# Side-chain substitutions in a minibinder against an oomycete transmembrane protein

The target is a transmembrane protein from Oomycota, and the sequence used here may represent just one of its domains.

Target sequence: MGLRSRQRRLAGVTKEDVYDPESTRIRTQSLEEHLRASIDDVDAFNLMWKSIVGYAGVVLAFYEAIMLYQLLMDSSSMSRLPLCLGLKIVAFGSFLSTREYVRTGRSQSLGQSLFFSGSYGLIWLCCSVLLHLNFSAVEASPLCILYFLTSFSVLRLIGDNTKAEIARAQQLEKLQRLVGGVTD

The site is a largely hydrophobic surface formed by several helices and a loop, with polar groups at either end. The binder is a 64-residue minibinder with two helices.

Starting binder sequence: SKIARVIKGMADLFGEIVAHLEKTQAMAHAGEDGAMERIFELPAEFIKKVIEKIKEIIDILWEN

Computed backbone of the complex, before any changes:
């Protein structure tokens, strides 16, 4: 099944300097098999990473829920509580909308993901850098930003893979017409 | 500073994640023998490394 380079080497034993239909057919069949394996491997890549990112969103949301519980039990954060609660709400919005966009691809989910993730990042940076508020891990963490960026990167690569699959399907169609046109 | 260390840690981790994604994407496009098995096996090791780096970032956030 995954023996395309070995098959090509075996088939190539007789291919030295000869322009004949059999050598062309063997090379064409080897290339055809390589293209099909690449399409299958790209599909596996897309499914695997889409699944990994989907489950990661749930895990990270659960972690943030634990941190929210600890925030509510920690009296030392009372003066910052409205800010930290607001940030938690935005972080949950970011995790859930980003995960939904990964799973469904809806433009509404993309807009929600951008809004929550951008708002969280901007508020976190402004408070941390400009106002010198040192957030603890319980109060506010940058995990939703990392999740957003990772998820966006995965979806961008899946989109690139889709374009590559279309190009390879067209290449395979051309190859199949060439084989049929040569007719052995 | 603590904030700069956190941002650097996140940037480093994101860079590693992207590098891994591009490596596994290249393996998928190559269509070589055994690539599918590696695509499924590599994420476990990578996820372990990601978890370790997230712990490092969290540890920085816990510093007083």
């Amino acid at each position: 099944m995954g023996l395309r380079s070995r098959q090509r080497r075996l088939a190539g034993v007789t291919k030295e300097d000869v322009y004949d239909p059999e050598s062309t057919r063997i090379r064409t069949q080897s290339l055809e098999e390589h293209l099909r394996a690449s399409i299958d491997d790209v599909d596996a890549f897309n499914l695997m990473w889409k699944s990994i990112v989907g489950y990661a969103g749930v895990v990270l949301a659960f972690y943030e829920a634990i941190m929210l519980y600890q925030l509510l039990m920690d009296s030392s954060s009372m003066s910052r509580l409205p800010l930290c609660l607001g940030l938690k709400i935005v972080a949950f919005g970011s995790f859930l909308s980003t995960r939904e966009y990964v799973r469904t691809g809806r433009s509404q989910s993309l807009g929600q993901s951008l809004f929550f993730s951008g708002s969280y990042g901007l508020i976190w940076l402004c408070c941390s850098v400009l106002l010198h508020l040192n957030f603890s891990a319980v109060e506010a963490s940058p995990l939703c930003i990392l999740y957003f960026l990772t998820s966006f990167s995965v979806l961008r690569l899946i989109g690139d893979n889709t374009k590559a699959e279309i190009a390879r399907a067209q290449q395979l169609e051309k190859l199949q017409r060439l084989v049929g046109g040569v007719t052995d | 500073s603590k904030i700069a260390r956190v941002i650097k840690g996140m940037a480093d981790l994101f860079g590693e994640i992207v590098a891994h994604l591009e490596k596994t994407q290249a393996m998928a496009h190559a269509g070589e023998d055994g690539a599918m098995e590696r695509i499924f096996e590599l994420p476990a090791e990578f996820i372990k490394k990601v978890i370790e780096k997230i712990k490092e970032i969290i540890d920085i956030l816990w510093e007083n």

In the starting design, the first helix runs from target Trp124 and Ser128, past Leu146, Trp49 and Phe45, to a polar patch around Asn161 and Arg168. The second helix returns past target Met48 and Tyr63 and ends beside the loop carrying Ala137.

Every structure and binding outcome described here is computed, not measured. Each round makes one substitution in the best design so far and is judged against that design.

1. W62N, near the end of the binder's second helix, gives a predicted loss. Trp62 rests against target Ala137 and Val138, whereas the asparagine variant cannot be placed on the target with confidence. In this sequence context, the large ring may be helping to hold the helix end against the loop. The starting design is retained.

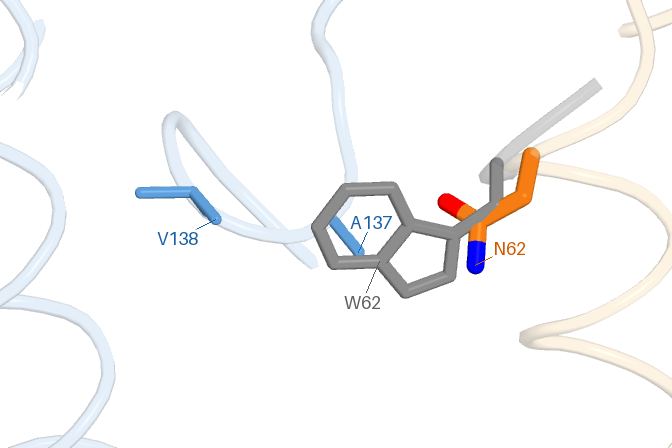
W62N beside target Ala137 and Val138, with the old side chain in gray, the new one in orange and target residues in blue. Throughout, dashed lines are the polar contacts of just the one model drawn; the text goes by what most predictions agree on, which may be fewer bonds.

2. I58L, one turn earlier in the same helix, is far superior by the score. Ile58 touches target Tyr63, while leucine contacts target Leu143 instead. The two side chains are equal in size, so shape is the likely explanation: leucine branches farther from the backbone, which changes its reach and generally suits a helix better. Leu58 is carried forward.

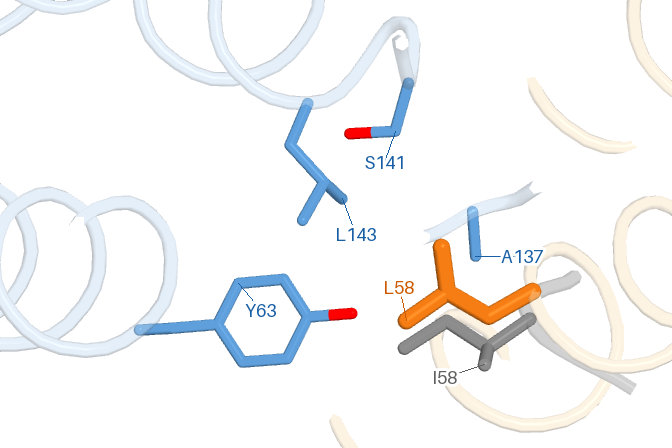
I58L among target Tyr63, Ala137, Ser141 and Leu143.

3. W62N, now made alongside Leu58, brings a large predicted gain. The ring's packing against target Ala137 and Val138 gives way to a hydrogen bond from Asn62 to the Ala137 backbone. Elsewhere, binder Lys2, Ile54 and Leu58 pick up target Asn134, Leu143 and Ala137 respectively, while binder Phe46 loses target Trp49. Only position 58 distinguishes this variant from that of round 1, so the value of asparagine depends on its neighbor. Perhaps leucine seats the helix where a short amide can reach the loop backbone. Asn62 is kept.

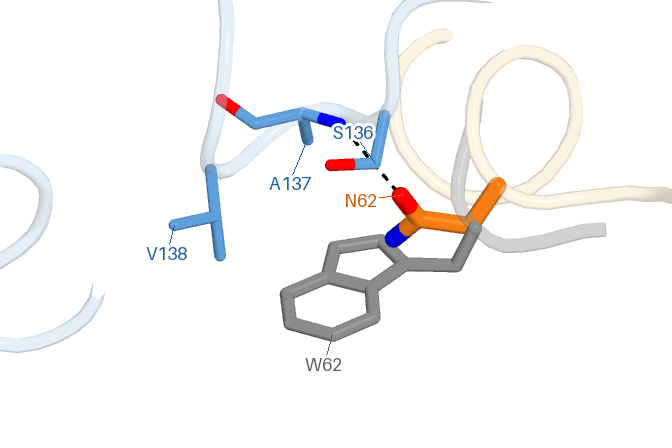
W62N next to target Ser136, Ala137 and Val138.

4. A30I, at the end of the first helix, leaves the score essentially unchanged. Ala30 makes a backbone hydrogen bond to target His34, but isoleucine has no consistent partner, and binder Lys2 also loses its contact with target Asn134. Neither interaction seems to count for much. The best design so far keeps Ala30.

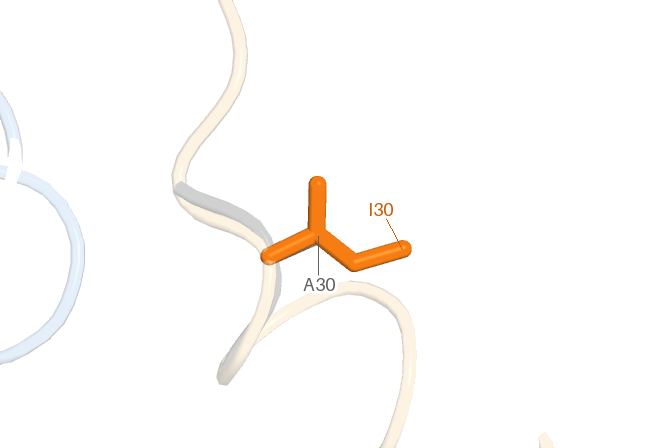
A30I in the binder, with no target residue near enough to be drawn.

5. Q25R, in the first helix, produces no clear predicted gain or loss. Gln25 lies against target Phe45 and Leu157 and hydrogen-bonds to Asn161. Arginine preserves all of this and adds some packing against Asn161. Both residues offer an aliphatic stem with a polar tip, and the extra length and charge apparently add little. Gln25 stays.

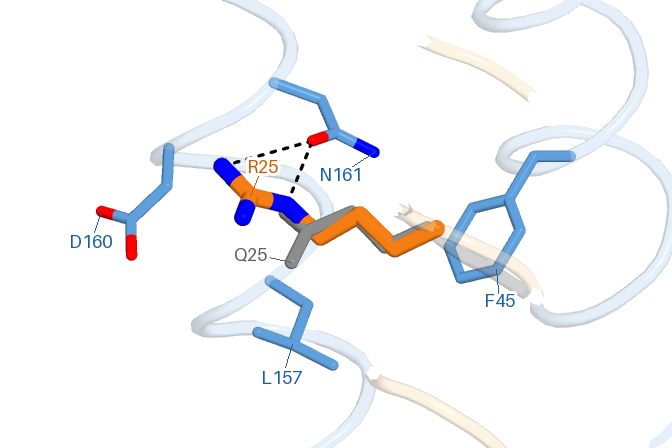
Q25R with target Phe45, Leu157, Asp160 and Asn161.

6. N62M, at the end of the second helix, is far inferior by the score. Asparagine's hydrogen bond to the backbone of target Ala137 disappears, and methionine only grazes that residue. Together with round 3, this suggests that once Leu58 is present, the loop is better served by a compact polar partner than by a larger hydrophobic one. Asn62 remains.

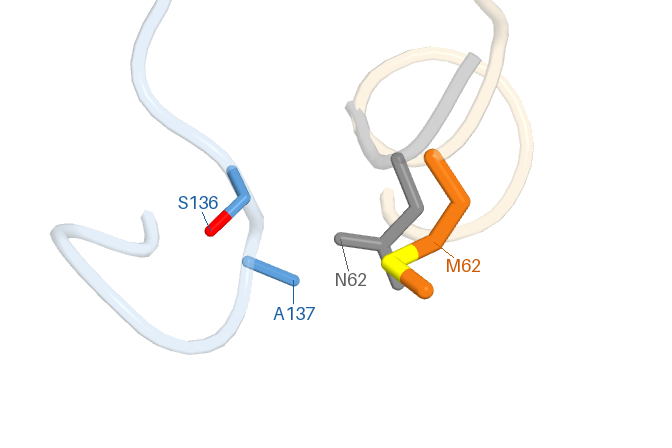
N62M beside target Ser136 and Ala137.

7. N64S, at the binder's C-terminus, is neutral by the score. Neither asparagine nor serine makes a lasting contact with the target. Exchanging small polar residues in a tail beyond the helix probably changes little that the target encounters, and the substitution is not adopted.

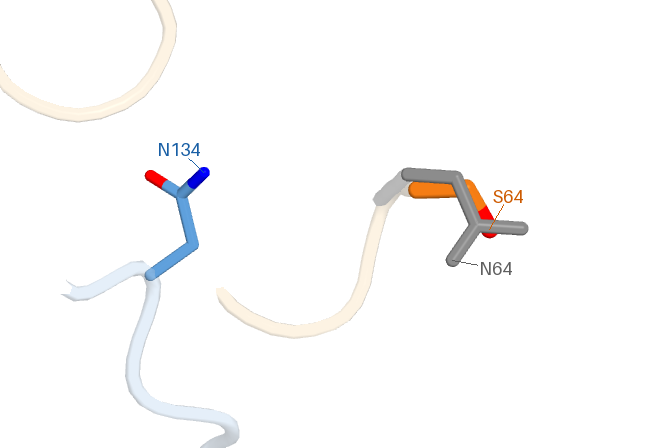
N64S with target Asn134 nearby.

8. With L58P, in the second helix, comes a large predicted loss. Leu58 sits against target Ala137 and Leu143, and no reliable binding arrangement emerges for the proline variant. Proline lacks both leucine's reach and the backbone amide hydrogen needed within a helix, so it may remove packing and also distort the segment carrying binder Asn62. Leucine is retained.

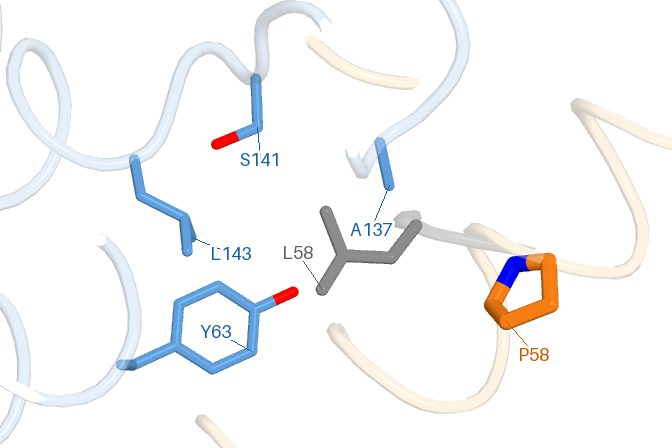
L58P with target Tyr63, Ala137, Ser141 and Leu143.

9. G31N, in the loop joining the binder's helices, is markedly inferior by the score. Gly31 only brushes target His34, Ala37, Ser38 and Asp41, yet replacing it leaves the modelled complex uncertain. Glycine may allow a turn that other residues find costly, or there may be no room for a side chain so near the target helix. Gly31 is kept.

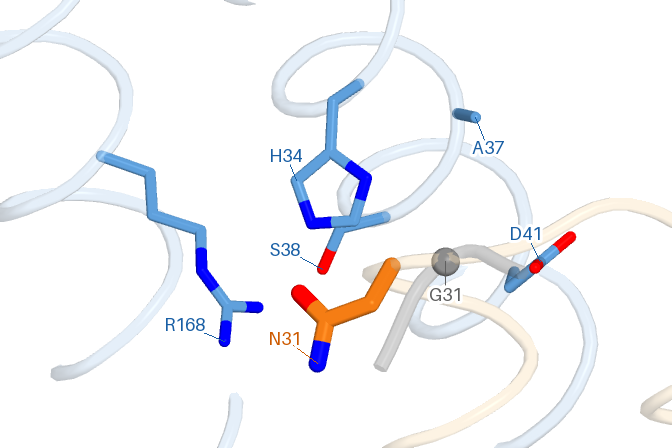
G31N near target His34, Ala37, Ser38, Asp41 and Arg168.

10. G31L, at the same loop position, gives a large predicted loss. Where glycine passes lightly over the target helix from His34 to Asp41, leucine leaves no trustworthy placement to inspect. A polar and a hydrophobic replacement fare alike, which points toward space or backbone geometry as the constraint, though it does not distinguish them. Glycine again stays.

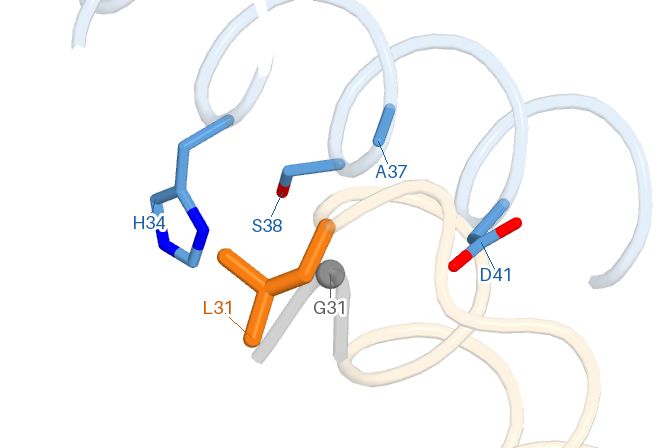
G31L near target His34, Ala37, Ser38 and Asp41.

11. L61F, late in the second helix, proves far inferior by the score. Leu61 nestles against target Ser136, Ala137 and Ser141, but with phenylalanine the prediction no longer settles confidently on a complex. Both residues are hydrophobic, so the likely difficulty is fitting a broad, rigid ring against this loop. The design keeps Leu61.

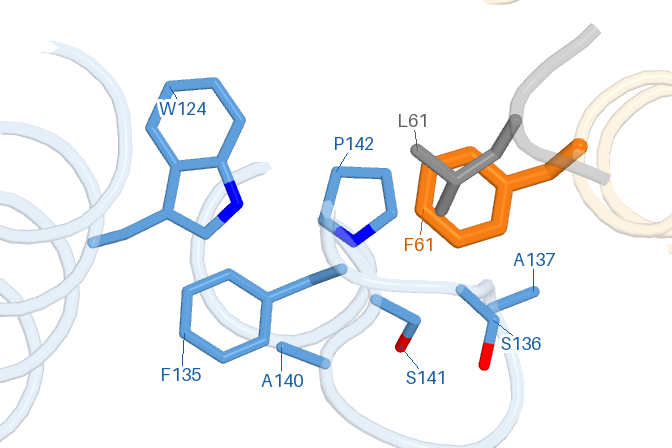
L61F with target Trp124 and loop residues including Ser136, Ala137, Ser141 and Pro142.

12. M10F, in the first helix, results in a large predicted loss. Met10 lies on target Pro142 and Leu146, whereas the variant's position on the target is too uncertain to assign contacts. Methionine can bend to follow a closely packed surface, and an aromatic ring plausibly cannot occupy the same space. Met10 is retained.

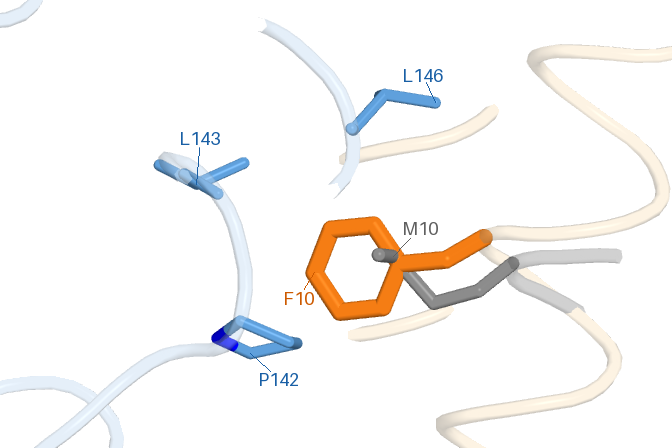
M10F facing target Pro142, Leu143 and Leu146.

13. P43T, within the second helix, yields a predicted gain. Pro43 contacts target Met48 and Trp49, and threonine keeps only Trp49, but binder Ala28 and Met36 both gain contact with target Phe45. The benefit may therefore be indirect: restoring a backbone amide hydrogen could make the helix more regular and let this end of the binder settle around that ring. Thr43 joins Leu58 and Asn62 in the best design so far.

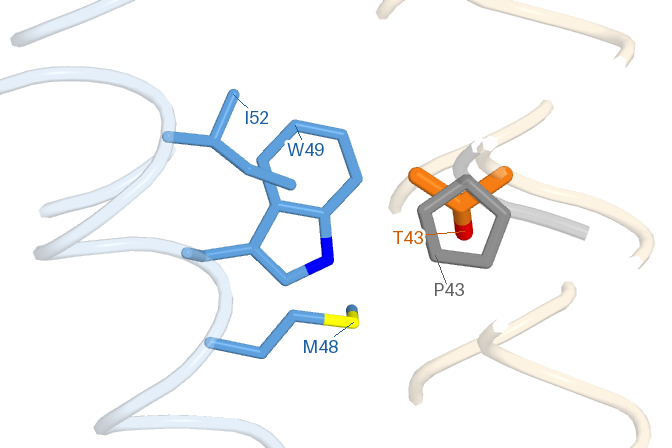
P43T beside target Met48, Trp49 and Ile52.

14. V6I, early in the first helix, makes no appreciable difference to the score. Val6 just reaches target Trp124 and Pro142. The longer isoleucine packs more fully against Trp124, and binder Thr43 picks up target Met48. These added contacts bring no evident predicted gain, so Val6 stays.

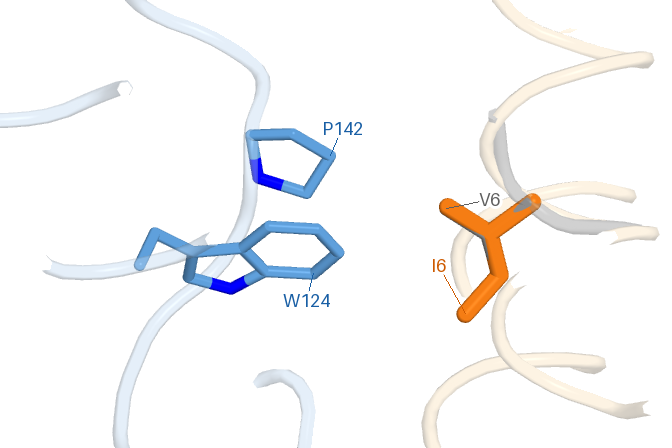
V6I with target Trp124 and Pro142.

15. Q25V, in the first helix, scores about level with the best design so far. Valine keeps glutamine's packing on target Phe45 and Leu157 but cannot make its hydrogen bond to Asn161. Binder Ala30 gains a backbone hydrogen bond to target His34, and binder Thr43 reaches target Met48, while binder Thr24 and Ile39 lose target Phe45 and Met48 respectively. Either glutamine's hydrogen bond matters little or these shifts offset its removal. Gln25 is retained.

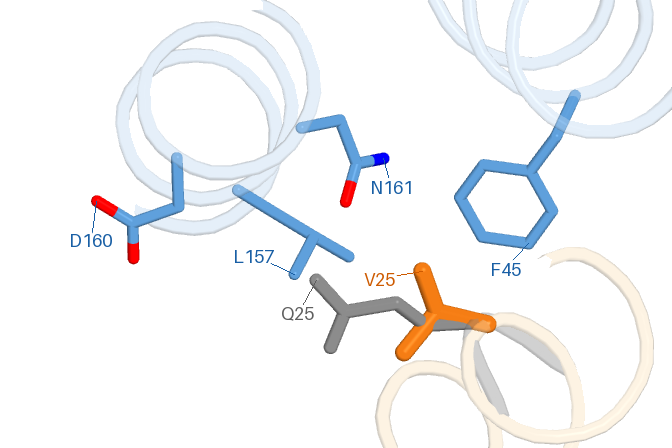
Q25V among target Phe45, Leu157, Asp160 and Asn161.

16. I3R, near the binder's N-terminus, is neither superior nor inferior by the score. Ile3 leans on target Trp124 and Ser128. Arginine gives up the tryptophan but still touches Ser128 and hydrogen-bonds to its backbone. This looks like an even trade at the rim of the interface, where a charge could remain solvated. Ile3 stays.

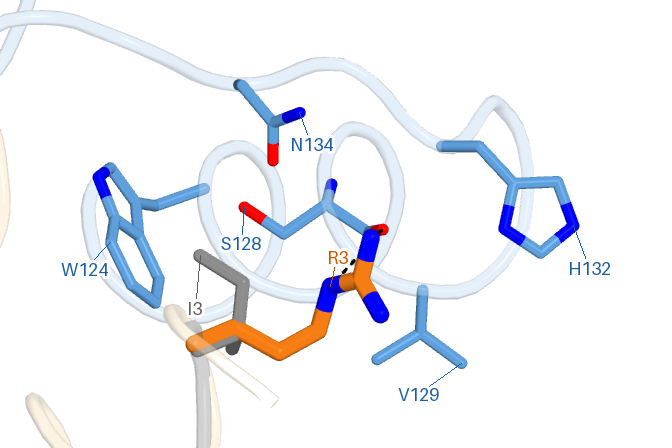
I3R with target Trp124, Ser128, Val129, His132 and Asn134.

17. I3P, at the same position, leaves the prediction about where it was. Proline holds the contact with target Ser128 and loses Trp124, which binder Ile7 now touches. Unlike positions 43 and 58, this one lies in the first turn of a helix, where the backbone amide has no helical hydrogen bond to make. That probably explains the tolerance. The substitution is not carried forward.

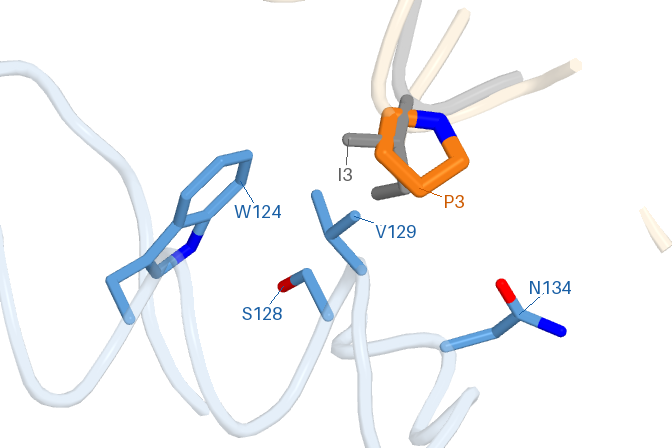
I3P with target Trp124, Ser128, Val129 and Asn134.

18. L61I, in the second helix, amounts to a tie by the score. Leu61 at this stage contacts target Ala137 and Ser141, while isoleucine meets Ser136, Ala137 and Pro142. Binder Lys2 also gains a hydrogen bond to target Asn134. Set beside L61F, this suggests that the loop accepts different branching in a leucine-sized side chain much more readily than aromatic bulk. Leu61 is kept.

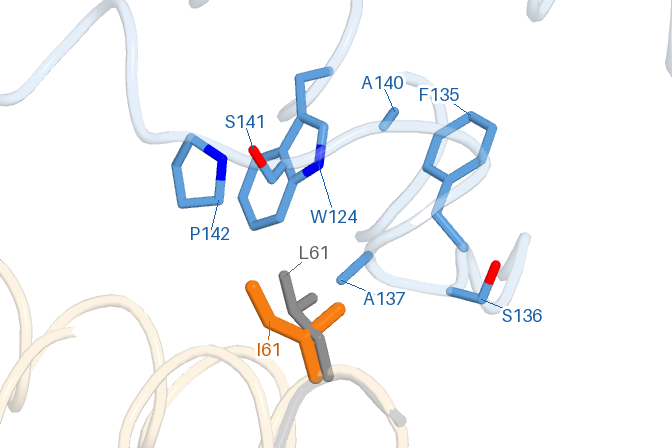
L61I with target Trp124 and loop residues including Ser136, Ala137, Ser141 and Pro142.

The best design overall is the one from round 13. It carries P43T, I58L and W62N, is far superior to the start by the score, and has a confidently predicted interface.

Final binder sequence: SKIARVIKGMADLFGEIVAHLEKTQAMAHAGEDGAMERIFELTAEFIKKVIEKIKEILDILNEN

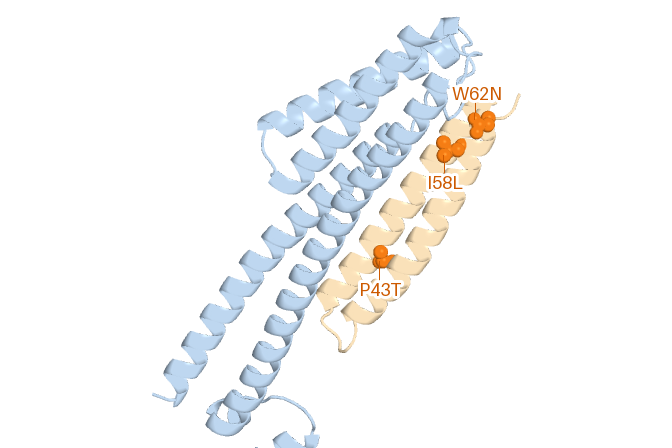
The whole final complex, with the target in pale blue, the binder in pale orange and the side chains that differ from the start as orange spheres.

Against this target, the predictions favor a long hydrophobic face with hydrogen bonds at both ends. On the first helix, binder Met10, Leu13 and Phe14 cover target Pro142, Leu146 and Leu149, while binder His20, Leu21, Thr24 and Ala28 gather around target Trp49 and Phe45. Binder His29 hydrogen-bonds to target Ser38, Asn161 and Arg168. On the second helix, binder Ile39 and Phe40 meet target Met48. Apart from Met10, these positions are not varied here, so their importance is inferred from the modelled contacts alone.

The clearest preferences lie by the target loop around Ala137. There the predictions favor a binder with leucine at 58, leucine or isoleucine at 61 and flexible methionine at 10, along with asparagine at 62 to engage the loop backbone, provided Leu58 accompanies it. Elsewhere they favor glycine at 31 and threonine over proline at 43. Binder positions 3, 6, 25, 30 and 64 tolerate the replacements tried, without a clear predicted gain even when contacts are added. The predictions argue against phenylalanine at 10 or 61, methionine in place of Asn62, a side chain at 31, and proline in the body of the second helix.